# Designing a minibinder against a Cenarchaeum HIT domain protein

The surface this binder covered on its target, a HIT domain-containing protein from an unclassified Cenarchaeum, comprised a short N-terminal helix, the edge of a strand and several loops.

Target sequence: MSCIFCRIVSGEVPSKKISENDNALAFMDAFPLTRGHLIIIPKKHRKRLQDMVTAEVSDVFELAAKLISRTDALSGSTLLAIHNGPYAGQEIPHVHVHLVPRYGNDGAGPIHGMFKKTTSSEKDTARIFERLRD

The starting 74-residue minibinder: SRKAEAVALFDRLLADPDPSSQDVYSMLWIFFQYPDGIKNLAEVAEKFRRHKEAHPDAPLLQHMFDAFFEKVNQ

Every structure and binding verdict here was computed, and none was checked by experiment. Each candidate was built from, and compared with, the best design so far. Substitutions always refer to the binder.

## The loop leading into helix 4

The first candidate was A58L+L60E. Binder Ala58 had only grazed target Glu91, while Leu60 lay against Glu91 and Ile92 and made a backbone hydrogen bond to Glu91. The pair was predicted to improve binding and was carried forward. Leu58 now rested on Glu91, Glu60 kept the backbone bond, and binder His63 gained a hydrogen bond to the backbone of target Phe31. These gains may have outweighed placing two acids close together.

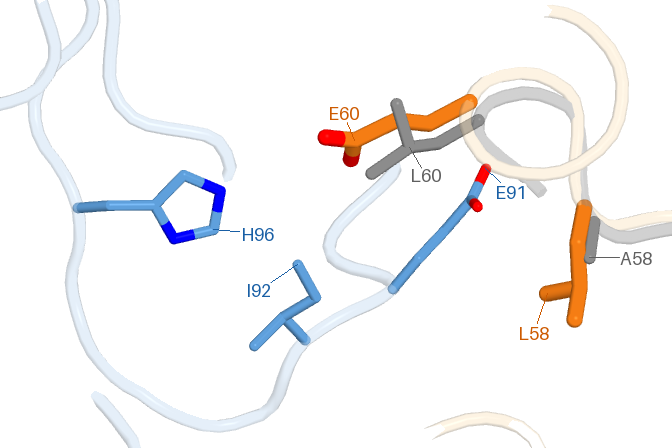
A58L+L60E near target Glu91, Ile92 and His96, with old side chains gray, new ones orange and target residues blue. These views use one predicted model apiece and draw its polar contacts as dashes; the text counts only contacts that most of the models share.

## Around target Pro14, Phe31 and Glu91

In A6L+L28A+Q33N+L61I, Ala6 and Gln33 had touched target Pro14, Leu28 had met Phe31, and Leu61 had bonded through its backbone to Glu91. The variant's modelled interaction lost strength. Those contacts survived and Asn33 reached target Lys16, but binder Tyr25 lost its hydrogen bond to Glu91. No single substitution could be blamed.

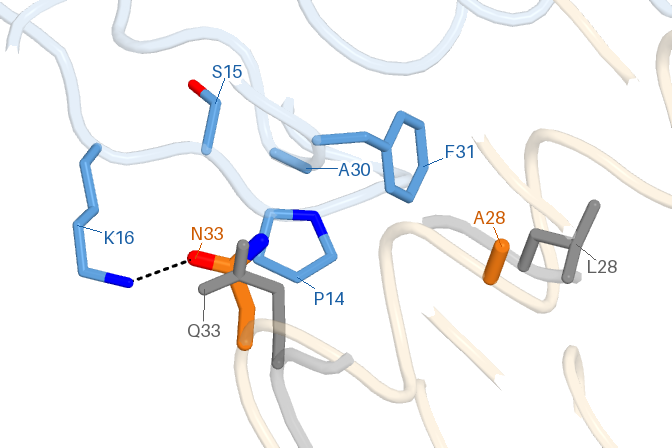
L28A and Q33N with target Pro14, Lys16 and Phe31.

L13R+L28M replaced a leucine at the fringe of target Arg7 and the leucine on Phe31. The computed result was weaker binding. Met28 still met Phe31, but Arg13 brought a positive charge near Arg7, a plausible source of repulsion.

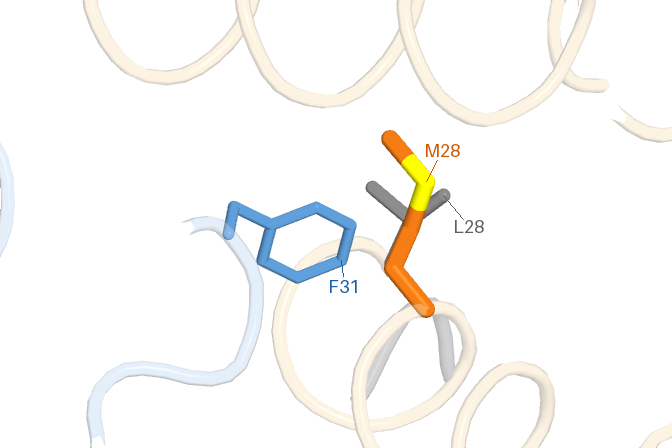
L28M beside target Phe31.

L58Q+L61Y changed two leucines that contacted target Glu91, the second through its backbone. It was predicted to leave binding about the same and was not kept. Both contacts persisted, suggesting that neither strictly required leucine.

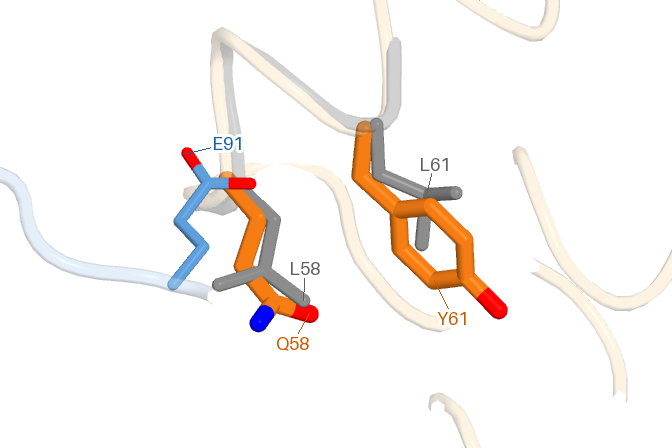
L58Q+L61Y beside target Glu91.

In Y25F+H63R, Tyr25 had lain against target Ile4 and Ile92 and hydrogen-bonded to Glu91, while His63 had bonded to the Phe31 backbone. The predicted interaction roughly kept its strength, and the pair was set aside. Phe25 preserved the packing without the hydroxyl's bond, and Arg63 bonded to the backbones of both Phe31 and Pro32. Loss and gain may have cancelled.

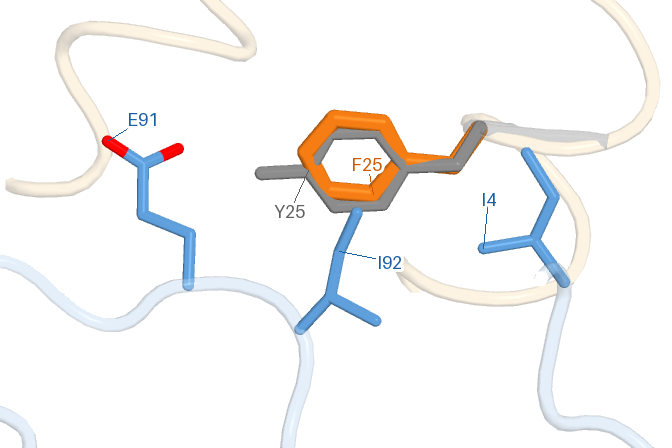
Y25F among target Ile4, Glu91 and Ile92.

## Helix 2 and its neighbours

L9I+I30V altered the residues resting on target Glu12 and Val13, respectively. The calculation gave weaker binding. Both contacts remained, though binder His63 lost its bond to Phe31. The contacts offered no clear link between the substitutions and that loss.

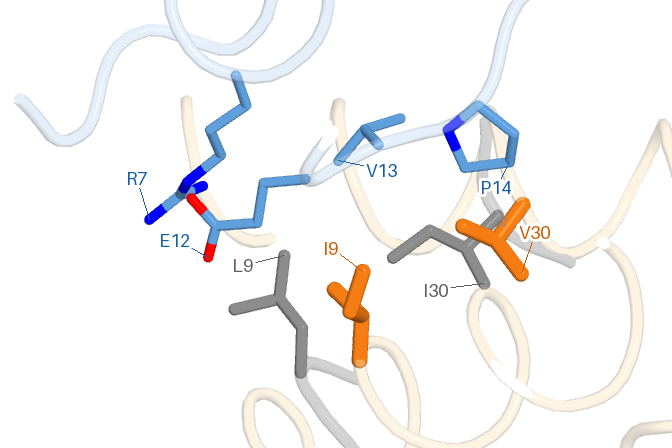
L9I+I30V near target Arg7, Glu12, Val13 and Pro14.

L28Y+L61F put rings in place of the leucines at target Phe31 and Glu91. It was predicted to weaken binding. Phe61 made no lasting contact, and although Tyr28 met Phe31, binder Trp29 and His63 lost hold of it. The larger ring at 28 may have disturbed its neighbours.

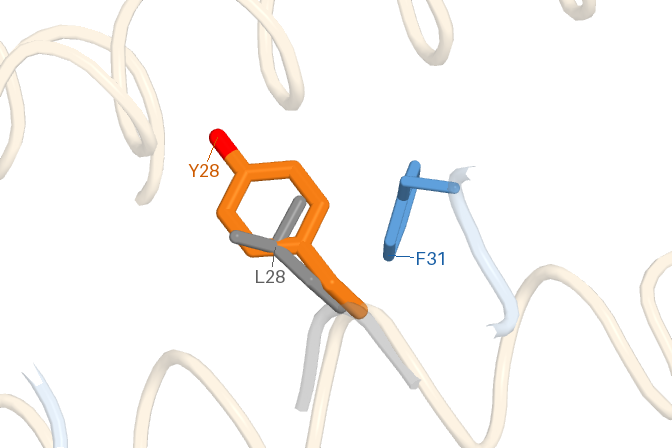
L28Y against target Phe31.

L13K+W29L+Q33D+Y34L included the binder's most widely connected residue. Trp29 had touched target Ile4, Ile8, Val13, Phe27, Asp29, Ala30 and Phe31 and hydrogen-bonded to the Pro14 backbone. Gln33 and Tyr34 had flanked Pro14, and Leu13 had skimmed Arg7. The modelled interaction lost a great deal of strength. Leu29 reached only Ile4, Val13 and Phe31, Leu34 lost contact, and Lys13 sat near the like-charged Arg7. An underfilled pocket was the likeliest cause, though it was not tested alone.

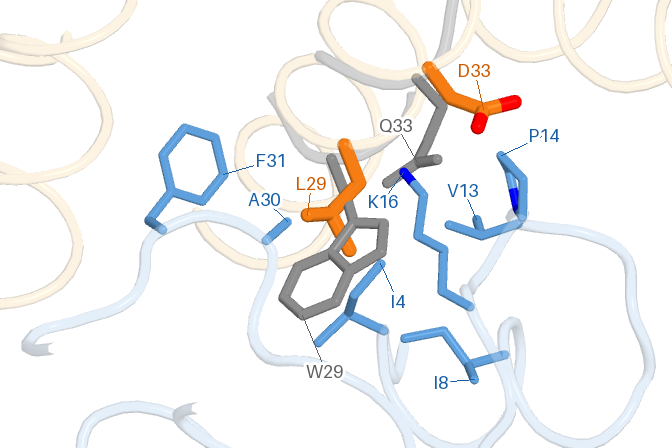
W29L and Q33D amid target Ile4, Ile8, Val13, Pro14 and Phe31.

In R2N+L28I+I30M+E60D, Arg2 had brushed target Gly11, while the other three had contacted Phe31, Val13 and Glu91, respectively. Computed binding was weaker. Asn2 made no stable contact, Met30 extended to Pro14, and Asp60 behaved like the glutamate. Ile28 hardly reached Phe31, which binder Trp29 and His63 also released, so looser coverage of that ring probably mattered.

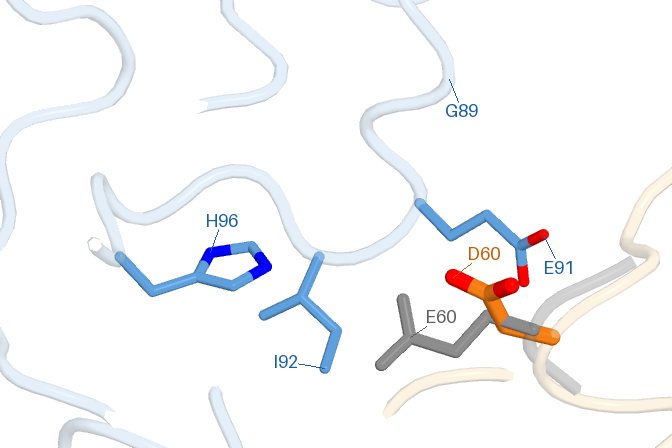
E60D near target Gly89, Glu91, Ile92 and His96.

## The target's N-terminus and the Glu91 loop

Q22K+E60K replaced a glutamine touching target Ser2 and the glutamate beside Glu91. The pair was predicted to weaken binding sharply. Lys60 did form a salt bridge with target Asp29, but Lys22 made only glancing contact with Ser2 and Arg7, and binder His63 lost its Phe31 bond. Lysine may have been a poor match so near Arg7.

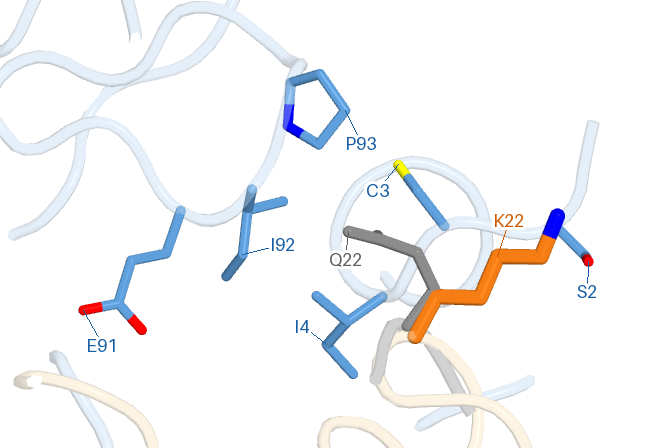
Q22K near target Ser2, Cys3, Ile4 and Ile92.

P59E+L61N changed a proline just within reach of target Glu91 and the leucine whose backbone bonded to it. The variant's predicted interaction lost much of its strength. Glu59 made no lasting contact and Asn61 lost the bond. Removing a rigid proline and a hydrophobic side chain may have unsettled the start of helix 4.

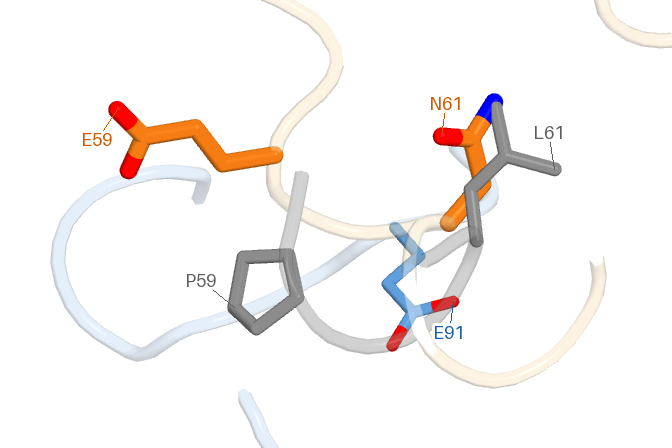
P59E+L61N near target Glu91.

In D23T+L28F, Asp23 had formed a salt bridge with target Arg7, and Leu28 had rested on Phe31. Binding was computed to be far weaker. Thr23 merely brushed Ser2, and Phe28 met Phe31 while binder Trp29 lost it. The missing salt bridge was a likely contributor, although every candidate that replaced Leu28 fared worse.

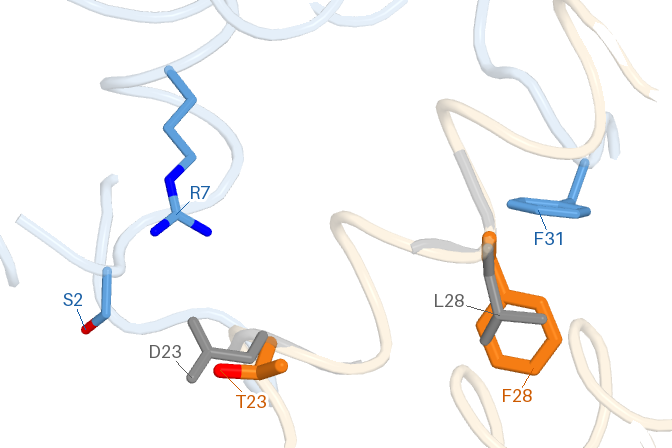
D23T+L28F with target Ser2, Arg7 and Phe31.

## The Phe31 loop and the Arg7 face

L58A+M64F changed the residues lying against target Glu91 and Phe31. It was predicted to weaken binding. Ala58 retreated to a marginal contact. Phe64 still met Phe31, but binder Trp29 lost both that ring and its Pro14 bond. A shorter reach at 58 or crowding at 64 could have been responsible.

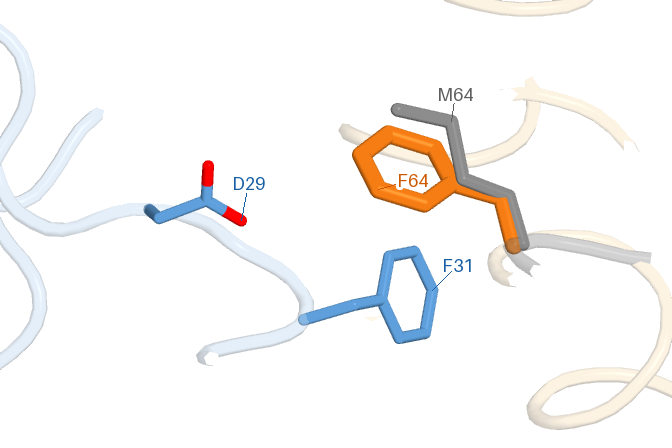
M64F near target Asp29 and Phe31.

In E5R+F32M+P56R+H63R, Glu5 and Pro56 had made no stable target contact, Phe32 had lain against target Phe31, and His63 had bonded to its backbone. The modelled interaction gained strength, making this the best design so far. Met32 kept the contact and Arg63 both bonded to and leaned on Phe31, though binder Trp29 lost it. Binder Gln22 traded Ser2 for Cys3, Ile4 and Ile92. Arg5 and Arg56 stayed clear of the target. Arg63 could not take sole credit, having appeared earlier without a net gain.

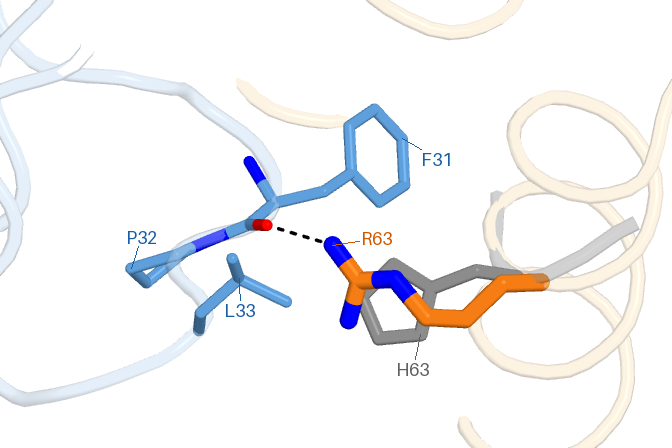
H63R beside target Phe31, Pro32 and Leu33.

Q22E+S26F+L61I+R63V altered a series of hydrogen-bonding positions: Gln22 had bonded to target Ile4 and Glu91, Ser26 to Arg7, Leu61 to Glu91, and Arg63 to Phe31. The calculation gave far weaker binding. Of those bonds, only the backbone one at 61 survived. Glu22 touched just Pro93, Phe26 lay on Arg7 and Val13, and Val63 grazed Leu33. Binder helix 1 also lost Glu12 and Pro14, perhaps pushed away by the bulky Phe26.

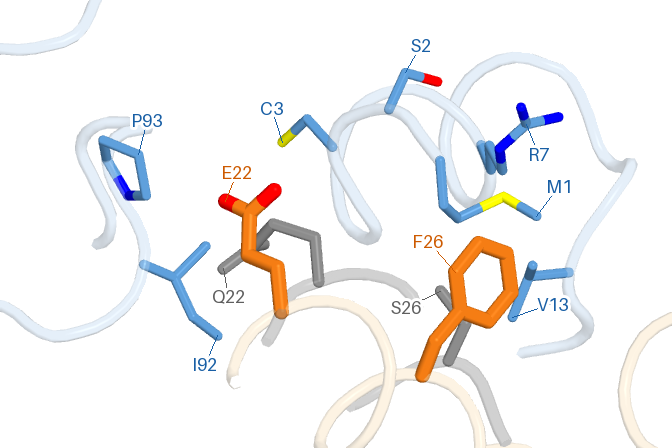
Q22E and S26F near target Cys3, Arg7, Val13 and Pro93.

Q33A+M64Q changed the residues resting on target Pro14 and Phe31. It was predicted to improve binding and was carried forward. Both contacts remained, binder Trp29 regained Phe31, and Gln22 added Arg7 and Pro93. However, Trp29 lost Val13 and its Pro14 bond, and binder Arg12 lost its salt bridge to Glu12. The binder may have settled differently, but the contacts did not clearly explain the gain.

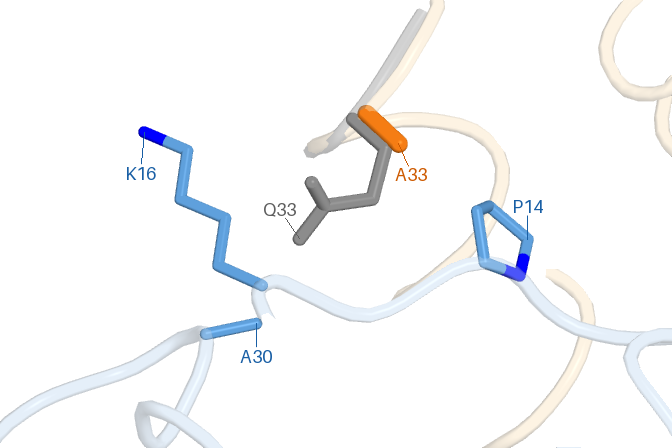
Q33A near target Pro14, Lys16 and Ala30.

S26L+R63M replaced the serine hydrogen-bonded to target Arg7 and the arginine bonded to the Phe31 backbone. The predicted interaction lost strength heavily. Leu26 touched Ser2, Ile4 and Arg7, and Met63 shifted to Leu33, but both bonds vanished. As with Phe26 and Val63, hydrophobic contact apparently could not replace them.

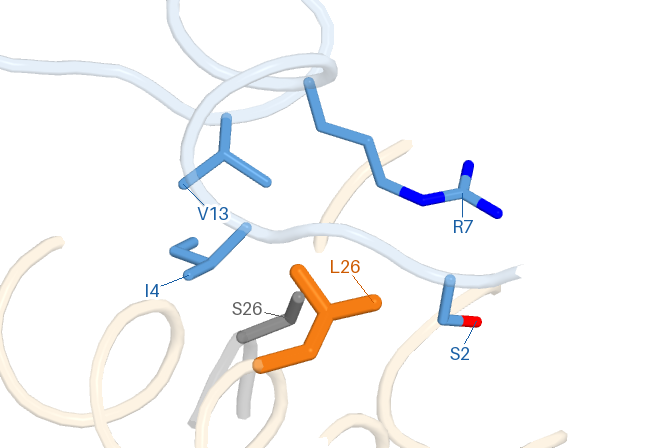
S26L among target Ser2, Ile4, Arg7 and Val13.

## What this target wants from a binder

The best design carried E5R+F32M+Q33A+P56R+A58L+L60E+H63R+M64Q. It had a confidently modelled interface and was predicted to bind far better than the start.

Its sequence: SRKARAVALFDRLLADPDPSSQDVYSMLWIFMAYPDGIKNLAEVAEKFRRHKEAHRDLPELQRQFDAFFEKVNQ

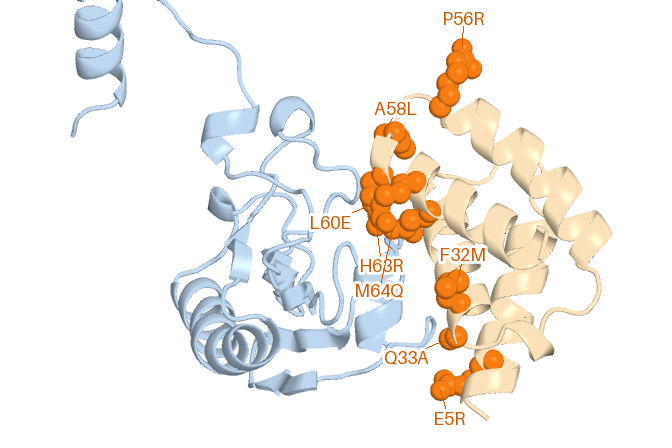
The final complex, with the target pale blue, the binder pale orange and side chains that differ from the start as orange spheres.

Since substitutions always came in groups, preferences at single positions remain inferences. The predictions favored a large aromatic, Trp29, in the pocket lined by target Ile4, Ile8 and Phe27. Around target Phe31 they favored binder Leu28, flexible Met32 and Gln64, and a hydrogen-bond donor such as Arg63.

At the target's N-terminal helix they favored polar binder residues: neutral Gln22, with acidic Asp23 and small Ser26 facing Arg7. At the Glu91 loop they favored a ring at binder position 25, a side chain longer than alanine at 58, and backbone bonds from 60 and 61. Alanine sufficed at 33, beside target Pro14.

The predictions argued against shrinking Trp29, replacing Leu28, and putting positive charge at binder position 13, either charge at 22, or hydrophobic side chains at 26 and 63.